Designing a minibinder for an MmcQ/YjbR family protein

The target is an MmcQ/YjbR family DNA-binding protein from Pseudoramibacter alactolyticus: MKDLRRQVEVWLAAENGDAPEYLWAKFPNHAVFRRKDNRKWYALVAEVPREKLGLAEKAPVPVLVVKCEPFLKDLLLEMPGYRPAYHMNKEHWITVLLDGSVPFEKIVEHLAMSRELAGGKK

The starting design is a minibinder of 65 residues: GPSRRGMKRIRAVGREIWIDANGEPDPESAEVLRELKDDPAFWDWIENPDNPDADDVQAARMFLQ

A model of the two together, with the target as the first chain:
């Protein structure tokens, strides 16, 4: 589990040059990733109690929250490892559990797509 | 209520949100944010790429837990 969060952070640094930003002293392990060009959020990495995700278990789990097209979001929510968005707009974001239930290759696809969906371009 | 000295005022969807130096909303603003999460206009406001206040308000919502 810790390895998967580290893998995500390593991948984001290598691929995009993006580093985690820690916005909350009270939530020191909650990390936000922004596009450098427009500063828009495209990923939140957090440790979340499973019960806040609608799961029966007690222990917290690392999660990745990313932007997702509503149609794909609705499909993914039927699969293991995906939950409604923690913190972010549930219409346009989705929670991915970083517990091994979603393979890293799929997580990378979600990160890349979320970054493309974040904000305007140029 | 008490003084809002040193707090940042943000206007979201016709409502006032007051956020302290730590990014935490005051209790009245926290209740406003709880109401706004159910308003589709709020999410249009948050998701607007040209909105300079969206990130501060979205960060403040972390304290509503």
């Amino acid at each position: 589990m810790k390895d998967l969060r580290r893998q995500v952070e390593v991948w984001l640094a290598a691929e995009n040059g993006d580093a985690p930003e820690y916005l909350w002293a009270k939530f020191p392990n909650h990390a936000v990733f922004r596009r450098k060009d427009n500063r828009k959020w495209y990923a939140l990495v957090a440790e979340v109690p499973r019960e806040k995700l609608g799961l029966a278990e007690k222990a917290p789990v690392p999660v990745l929250v990313v932007k997702c097209e509503p149609f794909l979001k609705d499909l993914l929510l039927e699969m293991p490892g995906y939950r409604p968005a923690y913190h972010m707009n549930k219409e346009h974001w989705i929670t991915v559990l970083l517990d091994g239930s979603v393979p890293f290759e799929k997580i990378v696809e979600h990160l890349a797509m979320s970054r493309e969906l974040a904000g305007g371009k140029k | 209520g008490p003084s809002r000295r040193g707090m940042k005022r943000i206007r979201a969807v016709g409502r006032e949100i007051w956020i302290d130096a730590n990014g935490e909303p005051d209790p009245e603003s926290a209740e406003v944010l709880r109401e706004l999460k159910d308003d589709p206009a709020f999410w249009d406001w948050i998701e607007n790429p040209d909105n300079p206040d969206a990130d501060d308000v979205q960060a403040a919502r972390m304290f509503l837990q």

The site on the target is rich in aromatic side chains, including Trp24, Phe27, Trp41, Tyr86 and His87. It also takes in Met88 and the positive charges of Lys26, Arg34, Lys40 and Lys67. The binder meets it mainly through helix 3, with help from helix 2. All structures and outcomes here come from computed predictions rather than measurements. Each design is made from the current lead, the best design so far.

The first design changes binder Trp43 to Ser. In helix 2, the tryptophan rests against target Met88 and Asn89. This edit is predicted to impair binding severely. No reliable bound structure emerges, but a reasonable inference is that serine is too small to replace the broad indole surface.

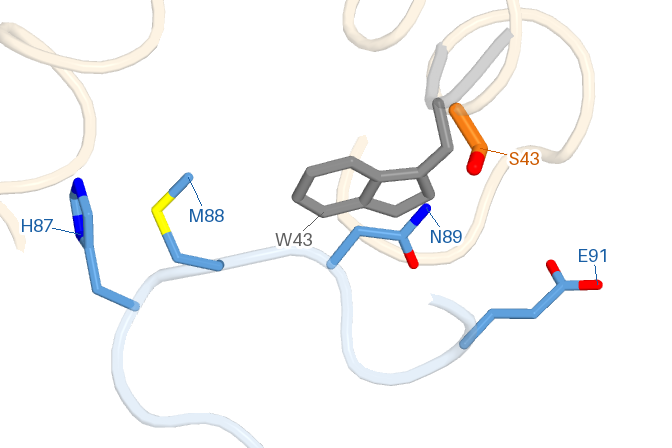
Trp43 to Ser, laid onto the earlier pose near target Met88 and Asn89, with the old side chain gray, the new one orange and target residues blue. Only one of the repeated predictions is pictured each time, with dashes for its possible hydrogen bonds; the discussion ignores those that don't recur across predictions.

Next, binder Pro49 changes to Val. This loop proline only grazes target Lys40 and Gly120. The edit is predicted to be unfavorable for binding. The variant cannot be placed on the target with confidence, and the proline's faint contacts do not explain the loss.

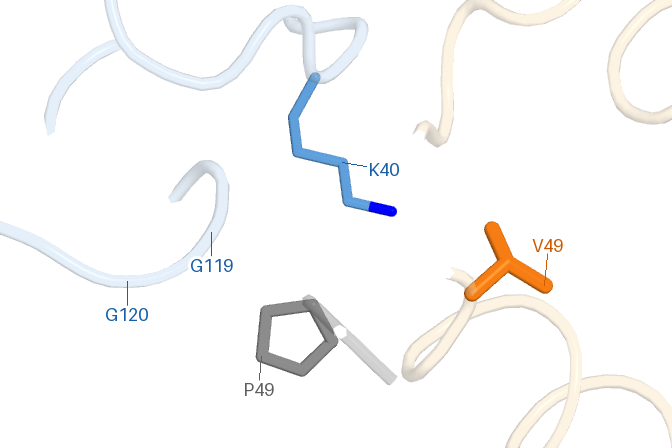
Pro49 to Val, laid onto the earlier pose near target Lys40, Gly119 and Gly120.

In helix 3, binder Asp55 changes to Trp. The aspartate forms a salt bridge with target Arg34. On evaluation, this binder is predicted to bind far more weakly than the current lead. Its position is uncertain, though tryptophan cannot supply the charge pair and may also be too bulky here.

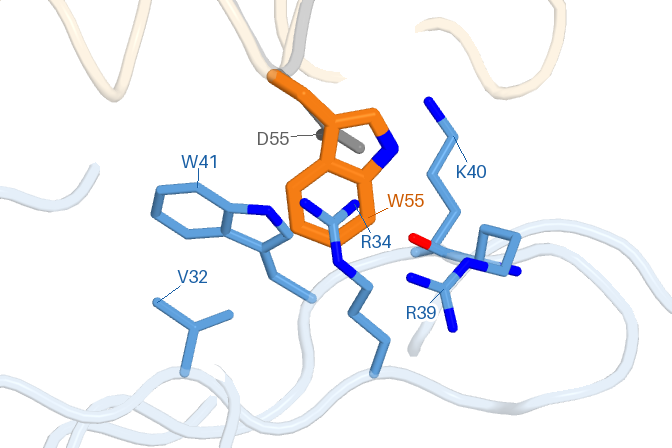
Asp55 to Trp, laid onto the earlier pose near target Arg34, Lys40 and Trp41.

Binder Met62 to Ala alters a helix 3 side chain lying among target Trp24, Phe27, His30, Tyr86 and His87. Set against the current lead, the variant is expected to bind much more weakly. There is no dependable model of the complex, but a lone methyl group would presumably leave this aromatic pocket largely empty.

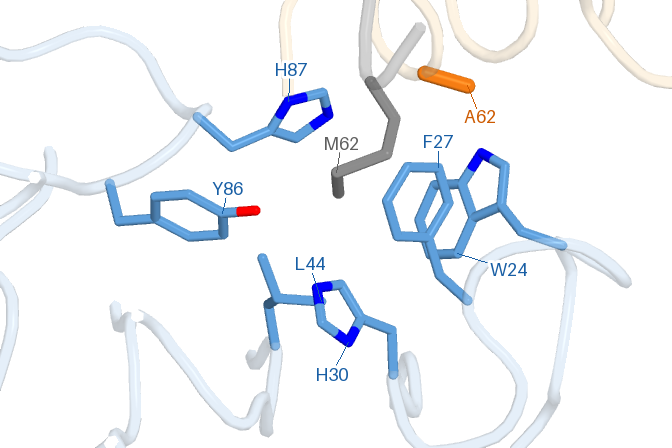
Met62 to Ala, laid onto the earlier pose among target Trp24, Phe27, His30, Tyr86 and His87.

Another design changes binder Met62 to Phe, replacing the flexible chain among those same target rings. After this edit, the binder is predicted to bind more tightly. Phenylalanine keeps methionine's neighbors and also reaches target Trp41, Leu44 and Met88. Fuller packing of the pocket seems to outweigh a lost backbone hydrogen bond between binder Gln58 and target His87. This design becomes the current lead.

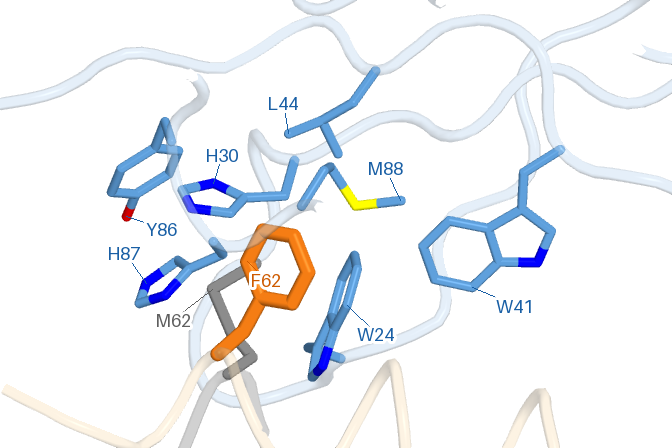
Met62 to Phe among target Trp24, Trp41, Leu44, Tyr86, His87 and Met88.

Binder Phe62, whose ring spans the pocket from target Trp24 to Met88, now changes to Val. The edit is expected to impair binding greatly. Valine touches only target Trp24, Phe27 and His87, although binder Gln58 regains its hydrogen bond. The short, branched side chain apparently cannot fill the space, and Phe62 stays.

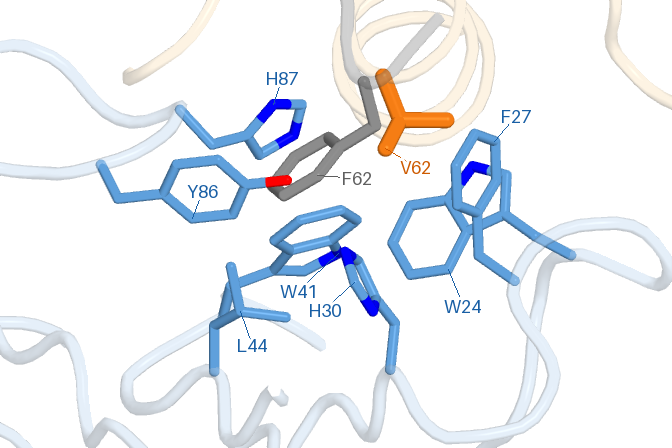
Phe62 to Val among target Trp24, Phe27, Trp41, Leu44 and His87.

The next design combines binder Asp44 to Glu with Pro49 to Phe. The aspartate in helix 2 has no consistent target partner, while the proline brushes target Lys40. The pair is predicted to be strongly unfavorable for binding. No clear bound arrangement results. The earlier contacts offer no explanation, and neither edit can be blamed alone.

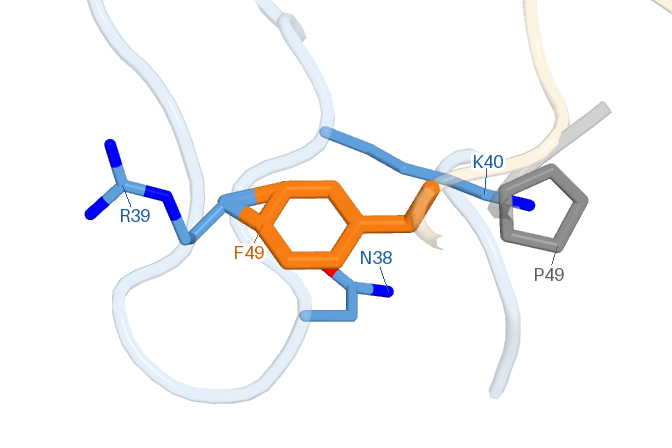
Pro49 to Phe near target Asn38, Arg39 and Lys40.

Binder Trp43 to His is then paired with Phe62 to Thr. The tryptophan covers target Met88 and Asn89, and the phenylalanine occupies the aromatic pocket. When modelled, this binder binds far more weakly than the current lead. Its placement is unresolved. Both edits shrink nonpolar surface, a plausible cause given the earlier losses at these positions, but their shares cannot be separated.

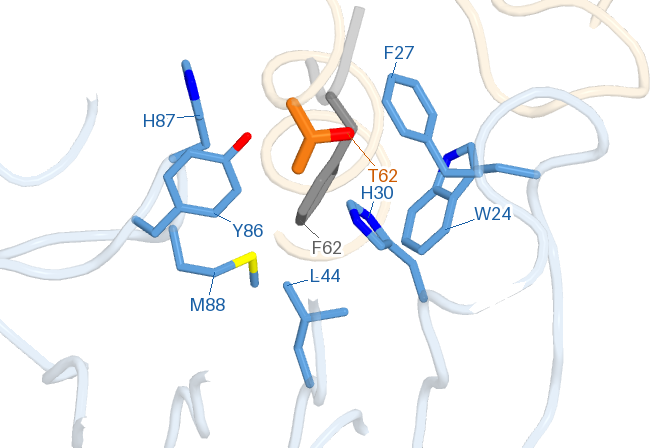
Phe62 to Thr among target Trp24, Phe27, Tyr86, His87 and Met88.

In helix 2, binder Glu47 changes to Trp. The glutamate makes a salt bridge with target Lys67. Compared with the current lead, the variant is computed to bind much more weakly. It yields no trustworthy pose. As at position 55, the likely cause is the lost charge pair, the added bulk or both.

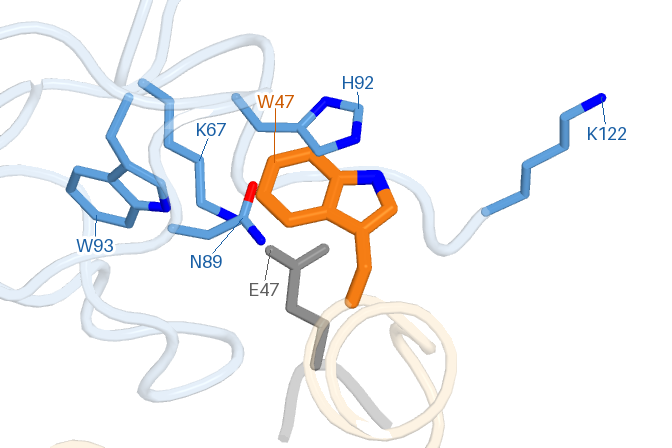
Glu47 to Trp near target Lys67, Asn89, His92 and Trp93.

Binder Gln58 to Leu changes a helix 3 residue that lies against target Trp41 and Met88. After the edit, the binder is expected to bind more tightly. Leucine touches the same partners, so the gain may come from chemistry: a hydrocarbon suits these nonpolar neighbors better than an amide that must shed water. Leu58 joins Phe62 in the current lead.

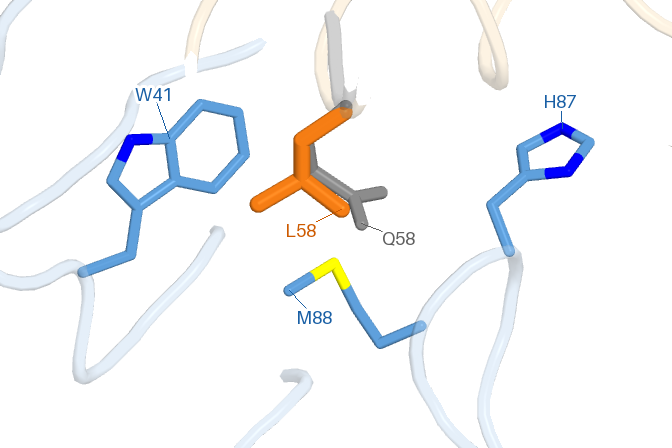
Gln58 to Leu beside target Trp41, His87 and Met88.

Binder Leu58 to Trp is now combined with Arg61 to Tyr. The leucine contacts target Trp41 and Met88, while the arginine, a helical turn along, hydrogen bonds with target His87. Together the edits are predicted to impair binding severely. The complex cannot be modelled reliably. The large rings may crowd the interface, but this design isolates neither.

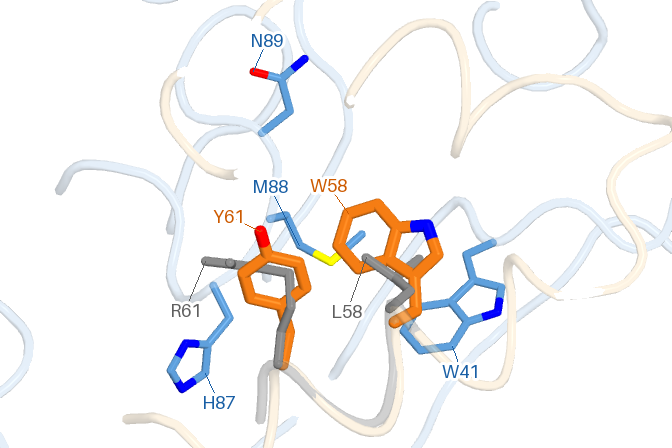
Leu58 to Trp and Arg61 to Tyr, laid onto the earlier pose near target Trp41, His87 and Met88.

Also in helix 3, binder Ala59 changes to Leu. The alanine sits against target Trp24 and makes a backbone hydrogen bond to it. The edit is predicted to be highly unfavorable for binding. Leucine keeps these interactions and adds target Leu23 and Trp41, but binder Glu47 loses a backbone hydrogen bond to target Lys40. The larger side chain may shift the binder out of its close fit.

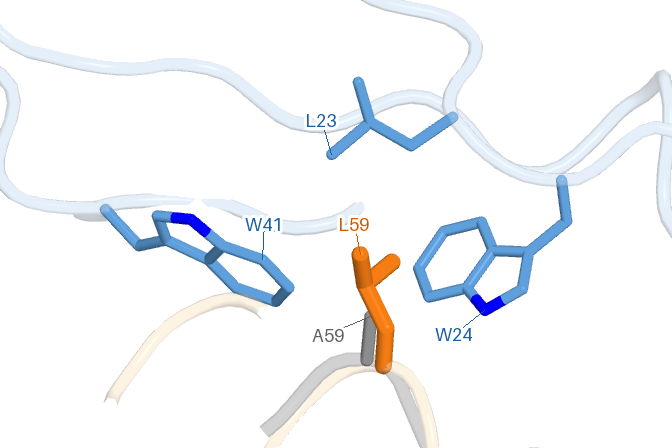
Ala59 to Leu beside target Leu23, Trp24 and Trp41.

Binder Arg61 changes to Ala. The arginine hydrogen bonds to target His87 through both its backbone and its side chain. Once evaluated, this binder is expected to bind far more weakly than the current lead. Alanine scarcely reaches His87, and binder Phe62 loses touch with target Met88. New links from binder Glu24 to target Lys26 and from binder Lys37 to target His87 apparently do not compensate.

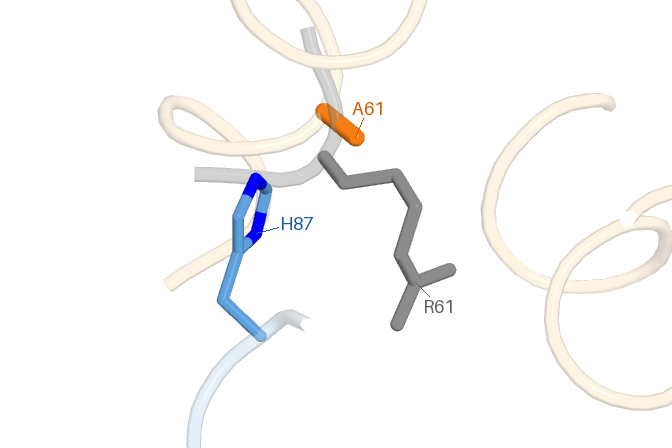
Arg61 to Ala beside target His87.

Binder Leu58 to Glu returns to the position facing target Trp41 and Met88. Relative to the current lead, the variant is predicted to bind much more weakly. Glutamate keeps Met88 but loses Trp41. Placing a charge on this nonpolar patch probably costs more than is recovered by a salt bridge gained between binder Glu24 and target Lys26.

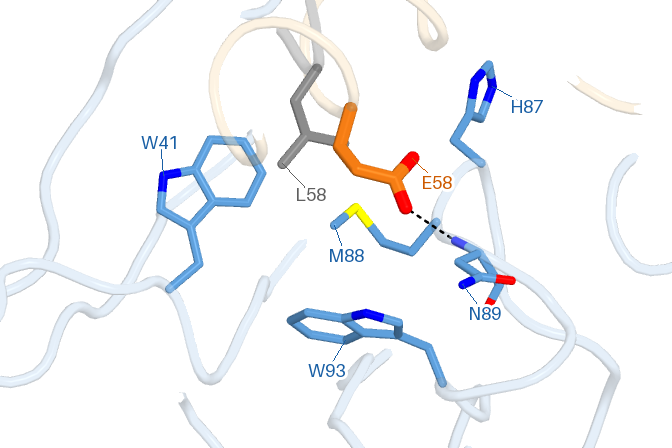
Leu58 to Glu near target Trp41, Met88 and Trp93.

In the loop, binder Pro49, which lightly touches target Lys40, changes to Leu. After this edit, the binder is predicted to bind about as before. Leucine settles against Lys40, and binder Ile46 gains a backbone hydrogen bond to that lysine. These additions bring no clear benefit, nor do they fully explain why leucine is tolerated where valine is not. The current lead keeps proline.

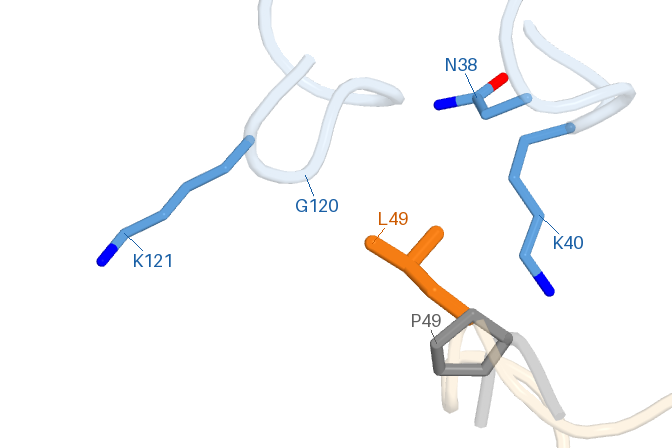
Pro49 to Leu near target Lys40, Gly120 and Lys121.

Binder Leu58 to Tyr again replaces the side chain resting on target Trp41 and Met88. The edit is expected to impair binding greatly. Tyrosine keeps both partners and reaches target Trp24, but backbone hydrogen bonds from binder Glu47 to target Lys40 and from binder Ala59 to target Trp24 disappear. Binder Phe62 trades target Tyr86 for Phe27, and binder Pro49 leans onto target Lys40. The ring seems to make room for itself by disturbing the wider interface.

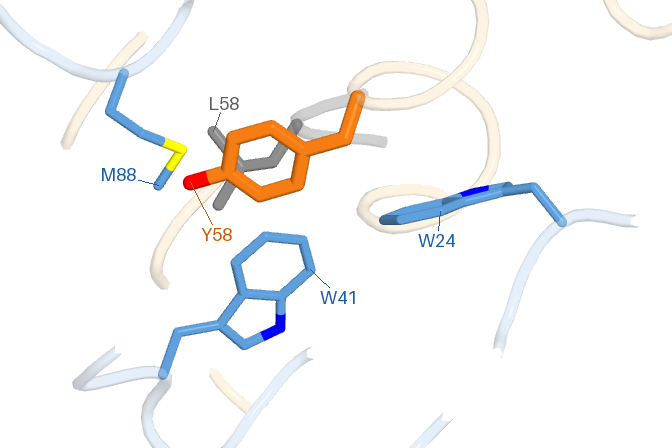
Leu58 to Tyr beside target Trp24, Trp41 and Met88.

Binder Asn48 to Glu is paired with Arg61 to Leu. The loop asparagine skims target Lys40, and the arginine hydrogen bonds with target His87. The pair is predicted to be favorable for binding. Glu48 makes a backbone hydrogen bond to Lys40, and Leu61 retains the backbone bond to His87. Binder Lys37 now lies against His87 and bonds to its backbone, despite approaching the like charge of target Lys90. Glutamate may suit the positive surroundings, and leucine may supply bulk that alanine lacks, but neither edit is tested alone. Both are carried forward.

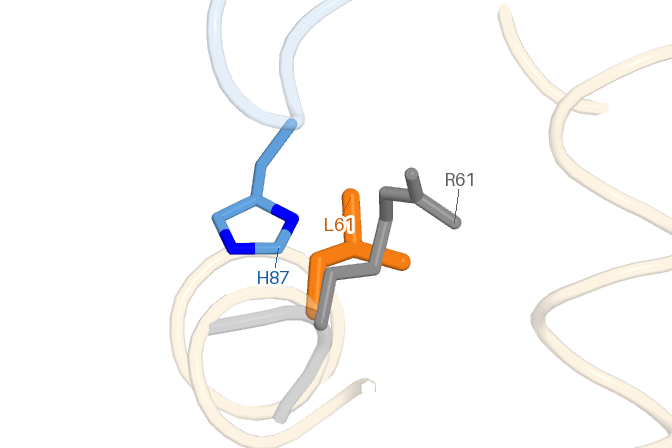
Arg61 to Leu beside target His87.

The best design overall carries Asn48 to Glu, Gln58 to Leu, Arg61 to Leu and Met62 to Phe. Its interface is modelled with confidence, and it is predicted to bind far better than the starting design.

Its sequence is: GPSRRGMKRIRAVGREIWIDANGEPDPESAEVLRELKDDPAFWDWIEEPDNPDADDVLAALFFLQ

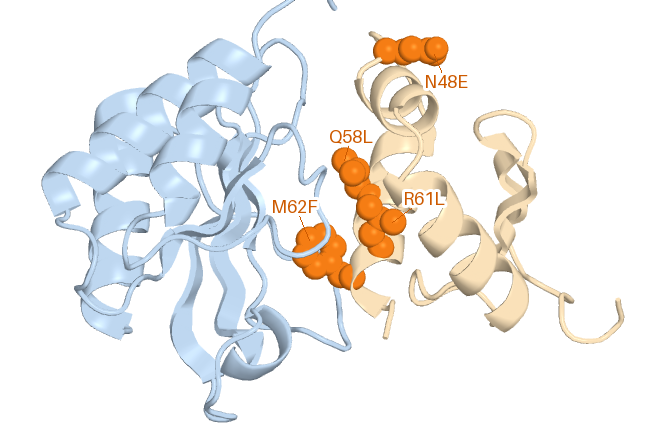
The whole final complex, with the target pale blue, the binder pale orange and side chains that differ from the start as orange spheres.

For this target, the predictions favor a helix whose nonpolar side chains are closely sized to the aromatic site. Binder position 62 does best with phenylalanine, which reaches target Trp41, Leu44 and Met88. Position 58 favors leucine over glutamine, a negative charge or a tyrosine ring, and position 59 favors a small alanine against target Trp24. Binder Phe63 also covers target Trp24, Lys26 and Phe27, although no edit tests it.

Around this core, the predictions favor keeping binder Trp43 on target Met88 and Asn89, and the acidic binder residues Glu47 and Asp55 opposite target Lys67 and Arg34. Binder position 61 keeps its backbone hydrogen bond to target His87 as arginine or, alongside Glu48, as leucine, while no edit at position 49 brings a gain. The changes to avoid are shrinking positions 43, 61 or 62 to small residues, replacing the paired acids with tryptophan, and overfilling positions 58 or 59, where extra contacts come with weaker predicted binding.